Interviewer: The target is HsaB, the reductase subunit of a flavin-dependent monooxygenase from Actinomycetota.

Target sequence: MNRQTPAATAPGGGPSDDPDLFRQVLGHYPTGVTVVTAKEPDGTPVGMVIGSFTSVSLDPPLVAFLPGRSSTTWPRIMAGGAFCVNVLAAGQEGRCRDVSAKAPDVFDRHPWRGAPSGSPVLAGAVAWIDCDIADVWTLGDHYFVLGRVRELGVEKTGVSPLVFSRGRLAPLPPRRDHDESADYTWPDWF

Starting nanobody sequence: EVQLVESGGGLVQPGGSLRLSCAASGRLGVVLDTAWYRQAPGKGRELVAGINIFNKINYADSVKGRFTISRDNAKNTLYLQMNSLRPEDTAVYYCVAKFRYYNLDDKGTAVDVEYWGQGTLVTVSS

Designer: Every structure and binding effect here is predicted by computation rather than measured.

Interviewer: Numbering each chain sequentially, what does Phe54Trp/Tyr102Leu do in the binder?

Designer: It is predicted to impair binding. CDR2 gets a larger aromatic ring while CDR3 loses one. Neither the start nor the mutant has a reliable placement on the target, so contacts cannot explain the result.

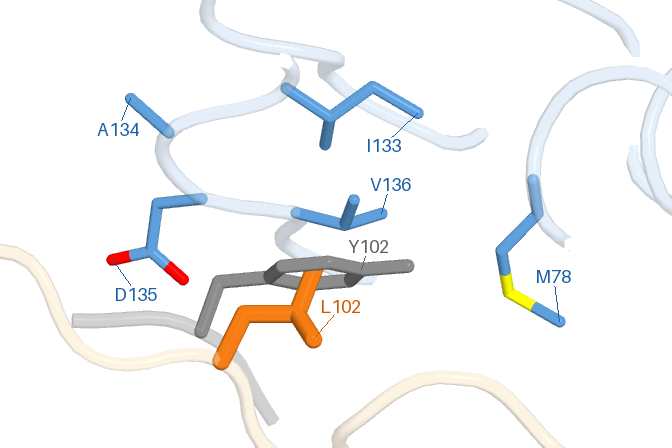
Tyr102Leu near target Met78 and Ile133 to Val136, with the old side chain gray, the new one orange and target residues blue. The close-ups each come from a single predicted structure, whose polar contacts are dashed; the description keeps to bonds found in a majority of the models.

Interviewer: What about Val30Ile/Leu104Met?

Designer: Computed binding goes down relative to the start. Both replacements, in CDR1 and CDR3 respectively, keep hydrophobic side chains, but the pose is too uncertain to show what suffers.

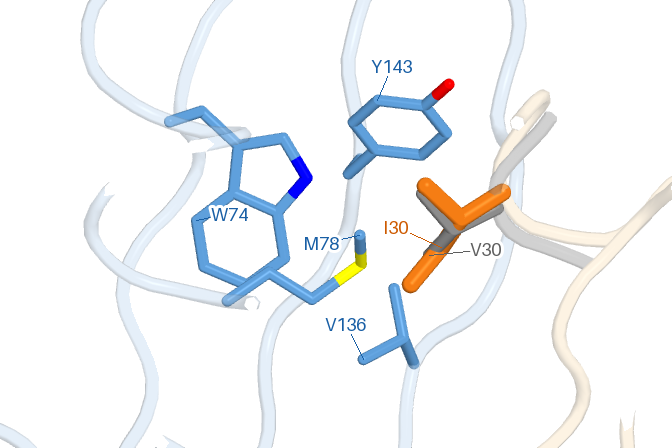
Val30Ile with target Trp74, Met78, Val136 and Tyr143.

Interviewer: And Gly29Ala/Tyr102Thr?

Designer: The calculation disfavors it. Alanine restricts the CDR1 backbone, and threonine puts a short, branched side chain in place of a CDR3 ring. Either might matter, but there are no dependable contacts to compare.

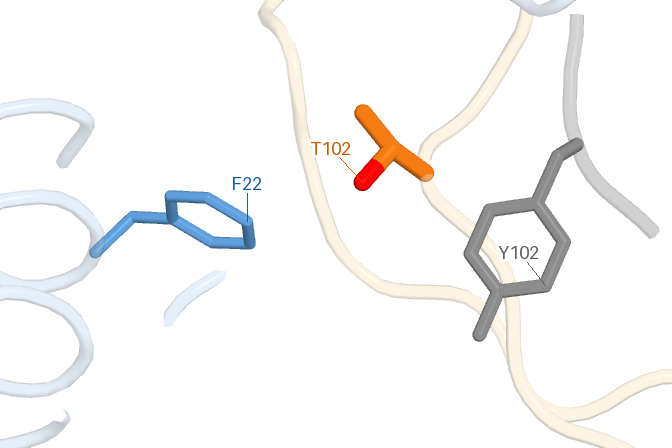
Tyr102Thr with target Phe22, the old binder overlaid on the new pose.

Interviewer: How does Arg27Asp/Gly29Trp fare?

Designer: It is predicted to bind worse than the start. CDR1 takes a charge reversal and a bulky ring together, and how it meets the target remains unresolved.

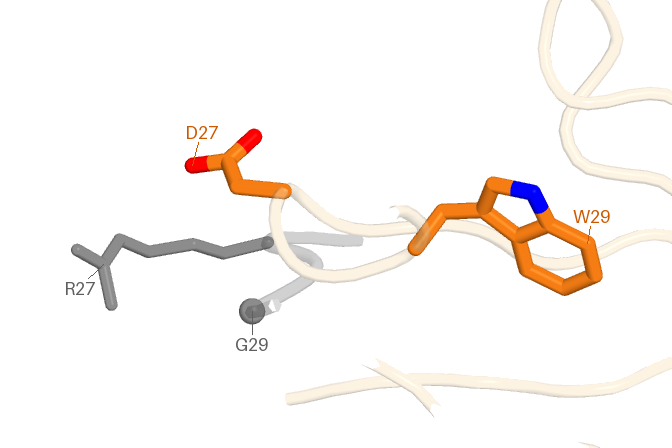
Arg27Asp/Gly29Trp, the old binder overlaid on the new pose, with no target residue near enough to draw.

Interviewer: What does Gly108Leu do?

Designer: The modelled interaction gets weaker. CDR3 may need glycine's flexibility or small size here, though that is conjecture without a settled pose.

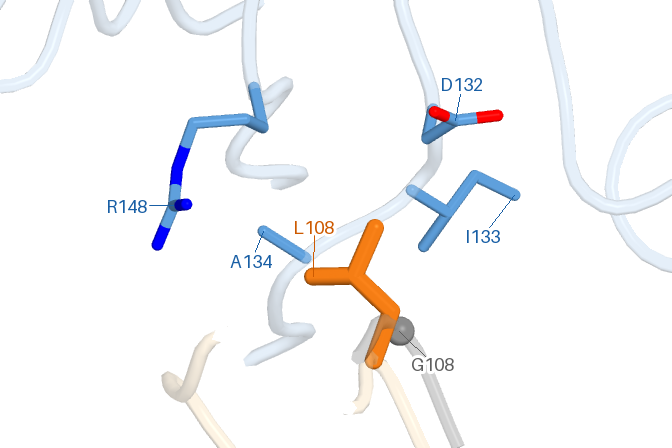
Gly108Leu with target Asp132, Ile133, Ala134 and Arg148.

Interviewer: And Ile53Asn/Tyr102Lys?

Designer: Computed binding falls. An amide in CDR2 and a charge in CDR3 replace side chains suited to hydrophobic packing, but the uncertain structure cannot tie the loss to either.

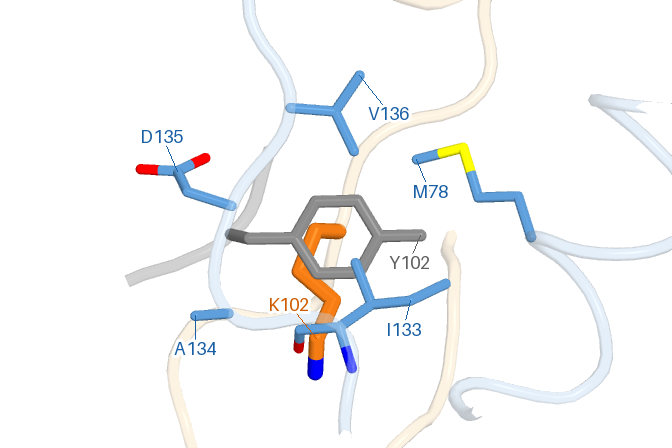
Tyr102Lys with target Met78 and Ile133 to Val136.

Interviewer: What about Tyr102Arg alone?

Designer: It is disfavored by the calculation. This isolates position 102, where tyrosine's ring appears to suit better than a flexible, positive side chain, although the contacts are unclear.

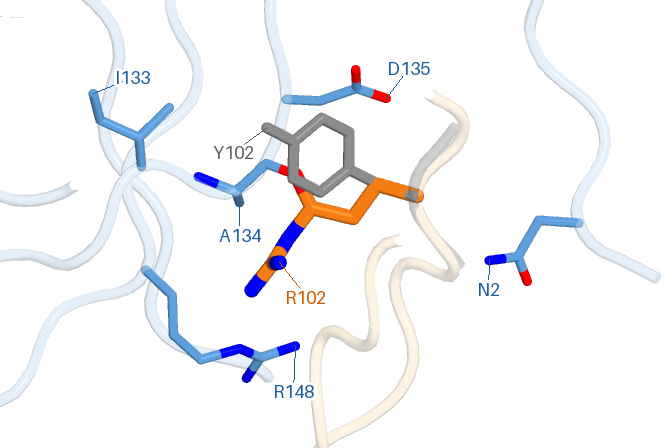
Tyr102Arg with target Asn2, Ile133 to Asp135 and Arg148, the old binder overlaid on the new pose.

Interviewer: And Phe54Lys?

Designer: This mutant is predicted to bind worse, so the start remains the current lead. Trading a CDR2 ring for a positive charge may cost packing, but no trustworthy pose confirms that.

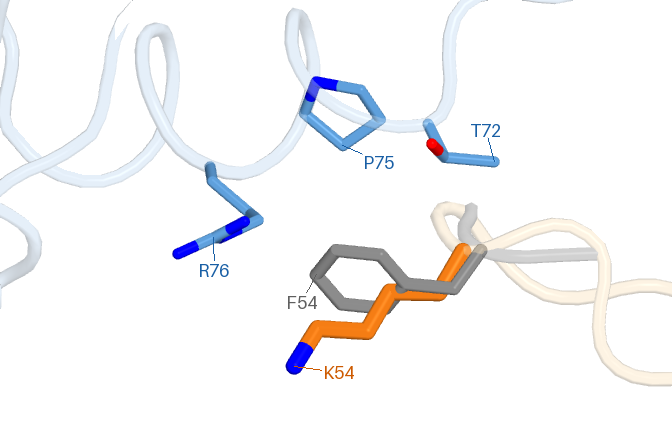
Phe54Lys with target Thr72, Pro75 and Arg76.

Interviewer: What happens with Asp33Leu/Lys107Pro?

Designer: The modelled interaction gets far stronger, and this becomes the current lead, with both replacements carried forward. The binder now has a credible pose, yet neither Leu33 in CDR1 nor Pro107 in CDR3 consistently touches the target. The effect may be indirect: two charges disappear, leucine could help the loops pack, and proline could stiffen CDR3. Their contributions cannot be separated.

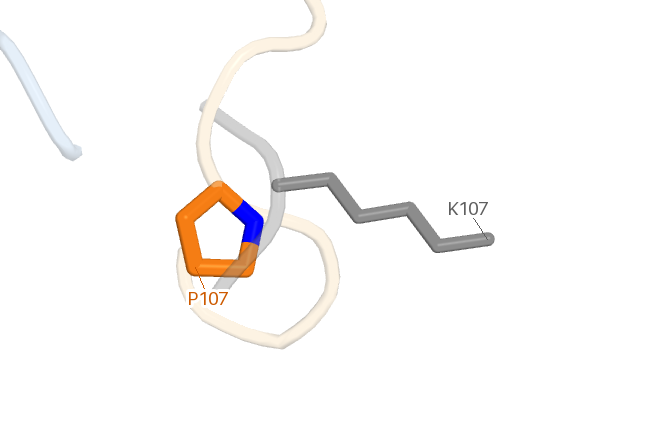
Lys107Pro, the old binder overlaid on the new pose, with no target residue near enough to draw.

Interviewer: On that background, what does Phe54Ser/Tyr102Met do?

Designer: Computed binding goes down sharply. In the current lead, Phe54 rests against the target's helical Pro75 and Arg76, while Tyr102 lies along target strand residues Ile133, Asp135 and Val136. The mutant has no reliable pose. Removing both rings plausibly sacrifices too much packing surface, serine being far smaller than phenylalanine.

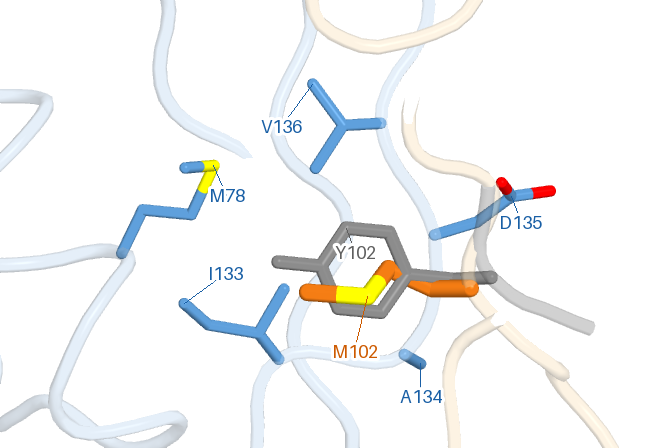
Tyr102Met with target Met78 and Ile133 to Val136.

Interviewer: And Tyr102Met/Asn103Phe?

Designer: It is predicted to impair binding. Met102 keeps target Ile133 and Val136 and adds Met78, but loses Asp135. Phe103, like the asparagine, only grazes target Ala134. Elsewhere, binder Leu28 gains a hydrogen bond between its backbone and that of target Thr138, and binder Asn73 meets target Asp141. These gains may not offset losing a flat ring at 102 or adding a poorly buried one at 103.

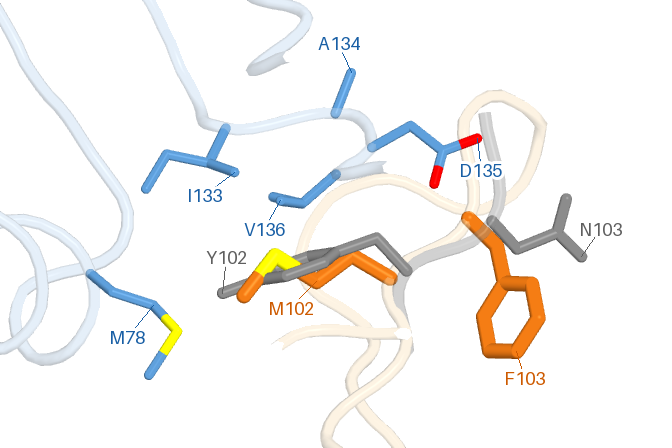
Tyr102Met/Asn103Phe with target Met78 and Ile133 to Val136.

Interviewer: How about Asn55Asp/Tyr102Phe?

Designer: Computed binding is essentially unchanged, and the current lead stays. Phe102 keeps tyrosine's partners and adds target Met78, suggesting the ring matters more than the hydroxyl. In CDR2, Asn55 only brushes target Ser70, and aspartate makes no lasting contact. Target Met78 gains packing from binder Arg100 but loses it from binder Ile53, and binder Val31 loses its backbone hydrogen bond to target Tyr143, so opposing effects may also cancel.

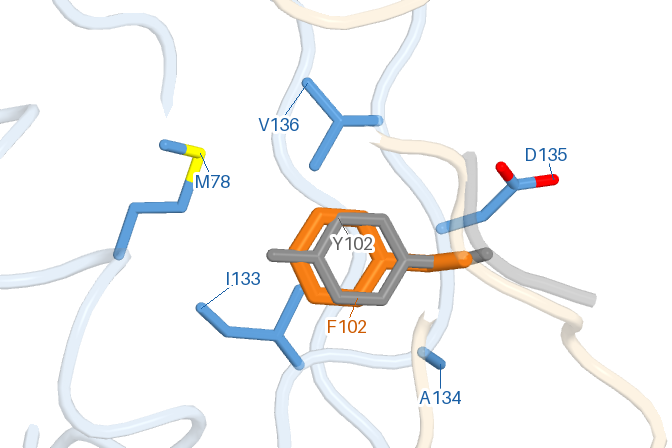
Tyr102Phe with target Met78 and Ile133 to Val136.

Interviewer: What does Arg27Tyr/Asn103Leu do?

Designer: The calculation strongly disfavors it. In the current lead, Arg27 forms a salt bridge with target Asp135 and lies against Trp137, while Asn103 scarcely reaches target Ala134. The mutant's placement is uncertain. Tyrosine cannot supply that charge pairing, a likely cause, though leucine may contribute.

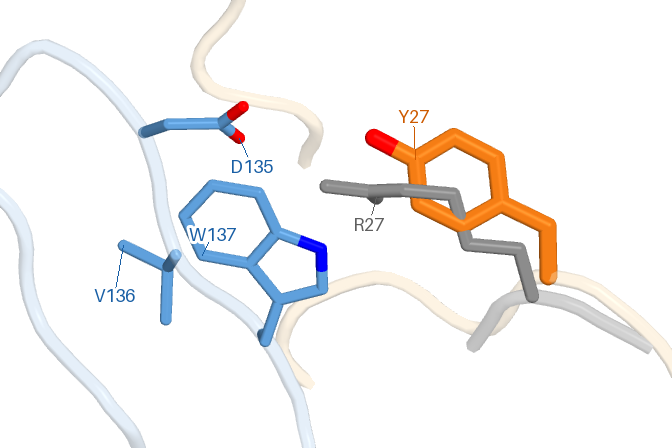
Arg27Tyr with target Asp135, Val136 and Trp137, the mutant overlaid on the earlier pose.

Interviewer: And Arg100Gly/Tyr102Arg?

Designer: It is predicted to bind far worse than the current lead, and loses its defined pose. Binder Arg100 has only a glancing contact with target Met78, but glycine could loosen CDR3. Arginine at 102 brings a charge to the partly hydrophobic strand surface that tyrosine covers. Both may hurt.

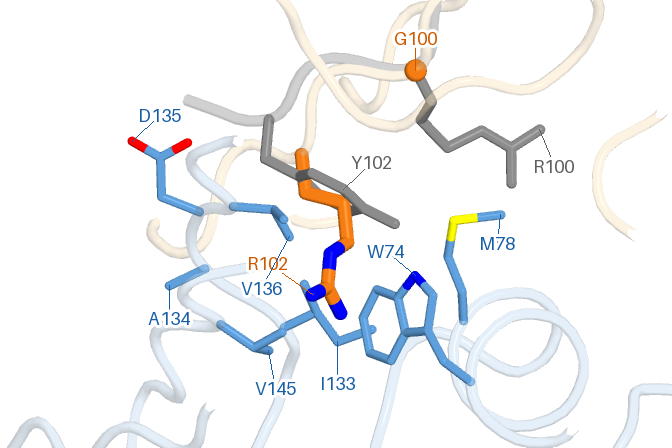
Arg100Gly/Tyr102Arg with target Trp74, Met78, Ile133 to Val136 and Val145, the mutant overlaid on the earlier pose.

Interviewer: What about Thr34Glu?

Designer: Computed binding goes up greatly, making this the current lead. Thr34 in CDR1 has no persistent target contact, whereas glutamate forms a salt bridge with Arg69 in a target loop. Its added reach and negative charge probably account for the gain.

Other contacts shift too. Binder Leu32 now packs against target Met78, and binder Phe54 against target Thr72. The backbone hydrogen bond from binder Leu28 to target Thr138 now joins both backbones, while those from binder Val31 to target Tyr143 and binder Asn73 to target Arg69 disappear.

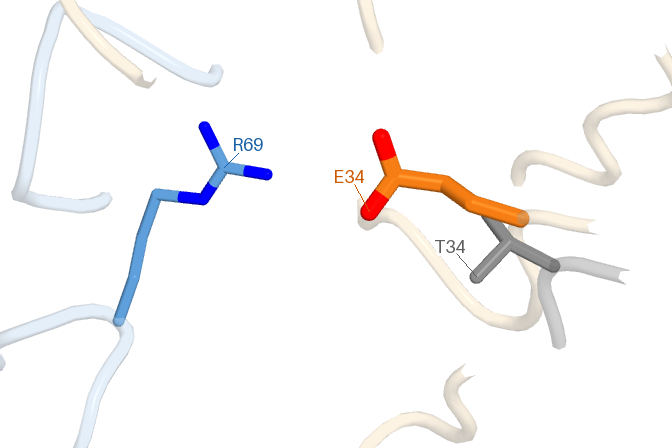
Thr34Glu with target Arg69.

Interviewer: Which design ranks best overall?

Designer: The one carrying Asp33Leu/Thr34Glu/Lys107Pro. It is predicted to bind far better than the start, with moderate confidence in its interface.

Its sequence is: EVQLVESGGGLVQPGGSLRLSCAASGRLGVVLLEAWYRQAPGKGRELVAGINIFNKINYADSVKGRFTISRDNAKNTLYLQMNSLRPEDTAVYYCVAKFRYYNLDDPGTAVDVEYWGQGTLVTVSS

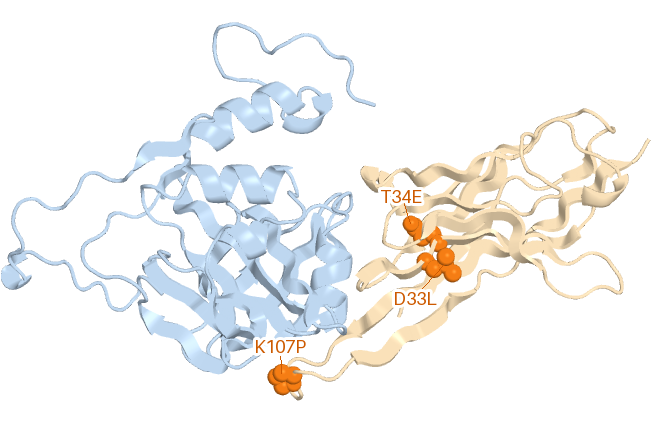
The whole final complex, with the target pale blue, the binder pale orange and the Asp33Leu/Thr34Glu/Lys107Pro side chains as orange spheres.

Interviewer: What does this target want from a binder?

Designer: The predictions favor complementary charges at two sites: binder Glu34 against target Arg69, and binder Arg27 against target Asp135. Only the glutamate's benefit is isolated by a single replacement.

They also favor aromatic rings on the binder: phenylalanine at 54 against target Thr72, Pro75 and Arg76, and tyrosine, or probably phenylalanine, at 102 along target Ile133 to Val136. In the final model, the binder's hydrophobic Val30, Leu32 and Ile53 gather around target Met78, while its Leu28 and Gly29 backbones hydrogen-bond to target Thr138. Binder Leu33 and Pro107 are favored as a pair, perhaps for loop shape, and in that model the proline also rests against target Arg148.

The calculations argue against lysine at binder position 54, arginine at 102 and leucine at 108, each disfavored alone in the starting design. Paired replacements also suggest avoiding the loss of Arg27 or of the ring at 102.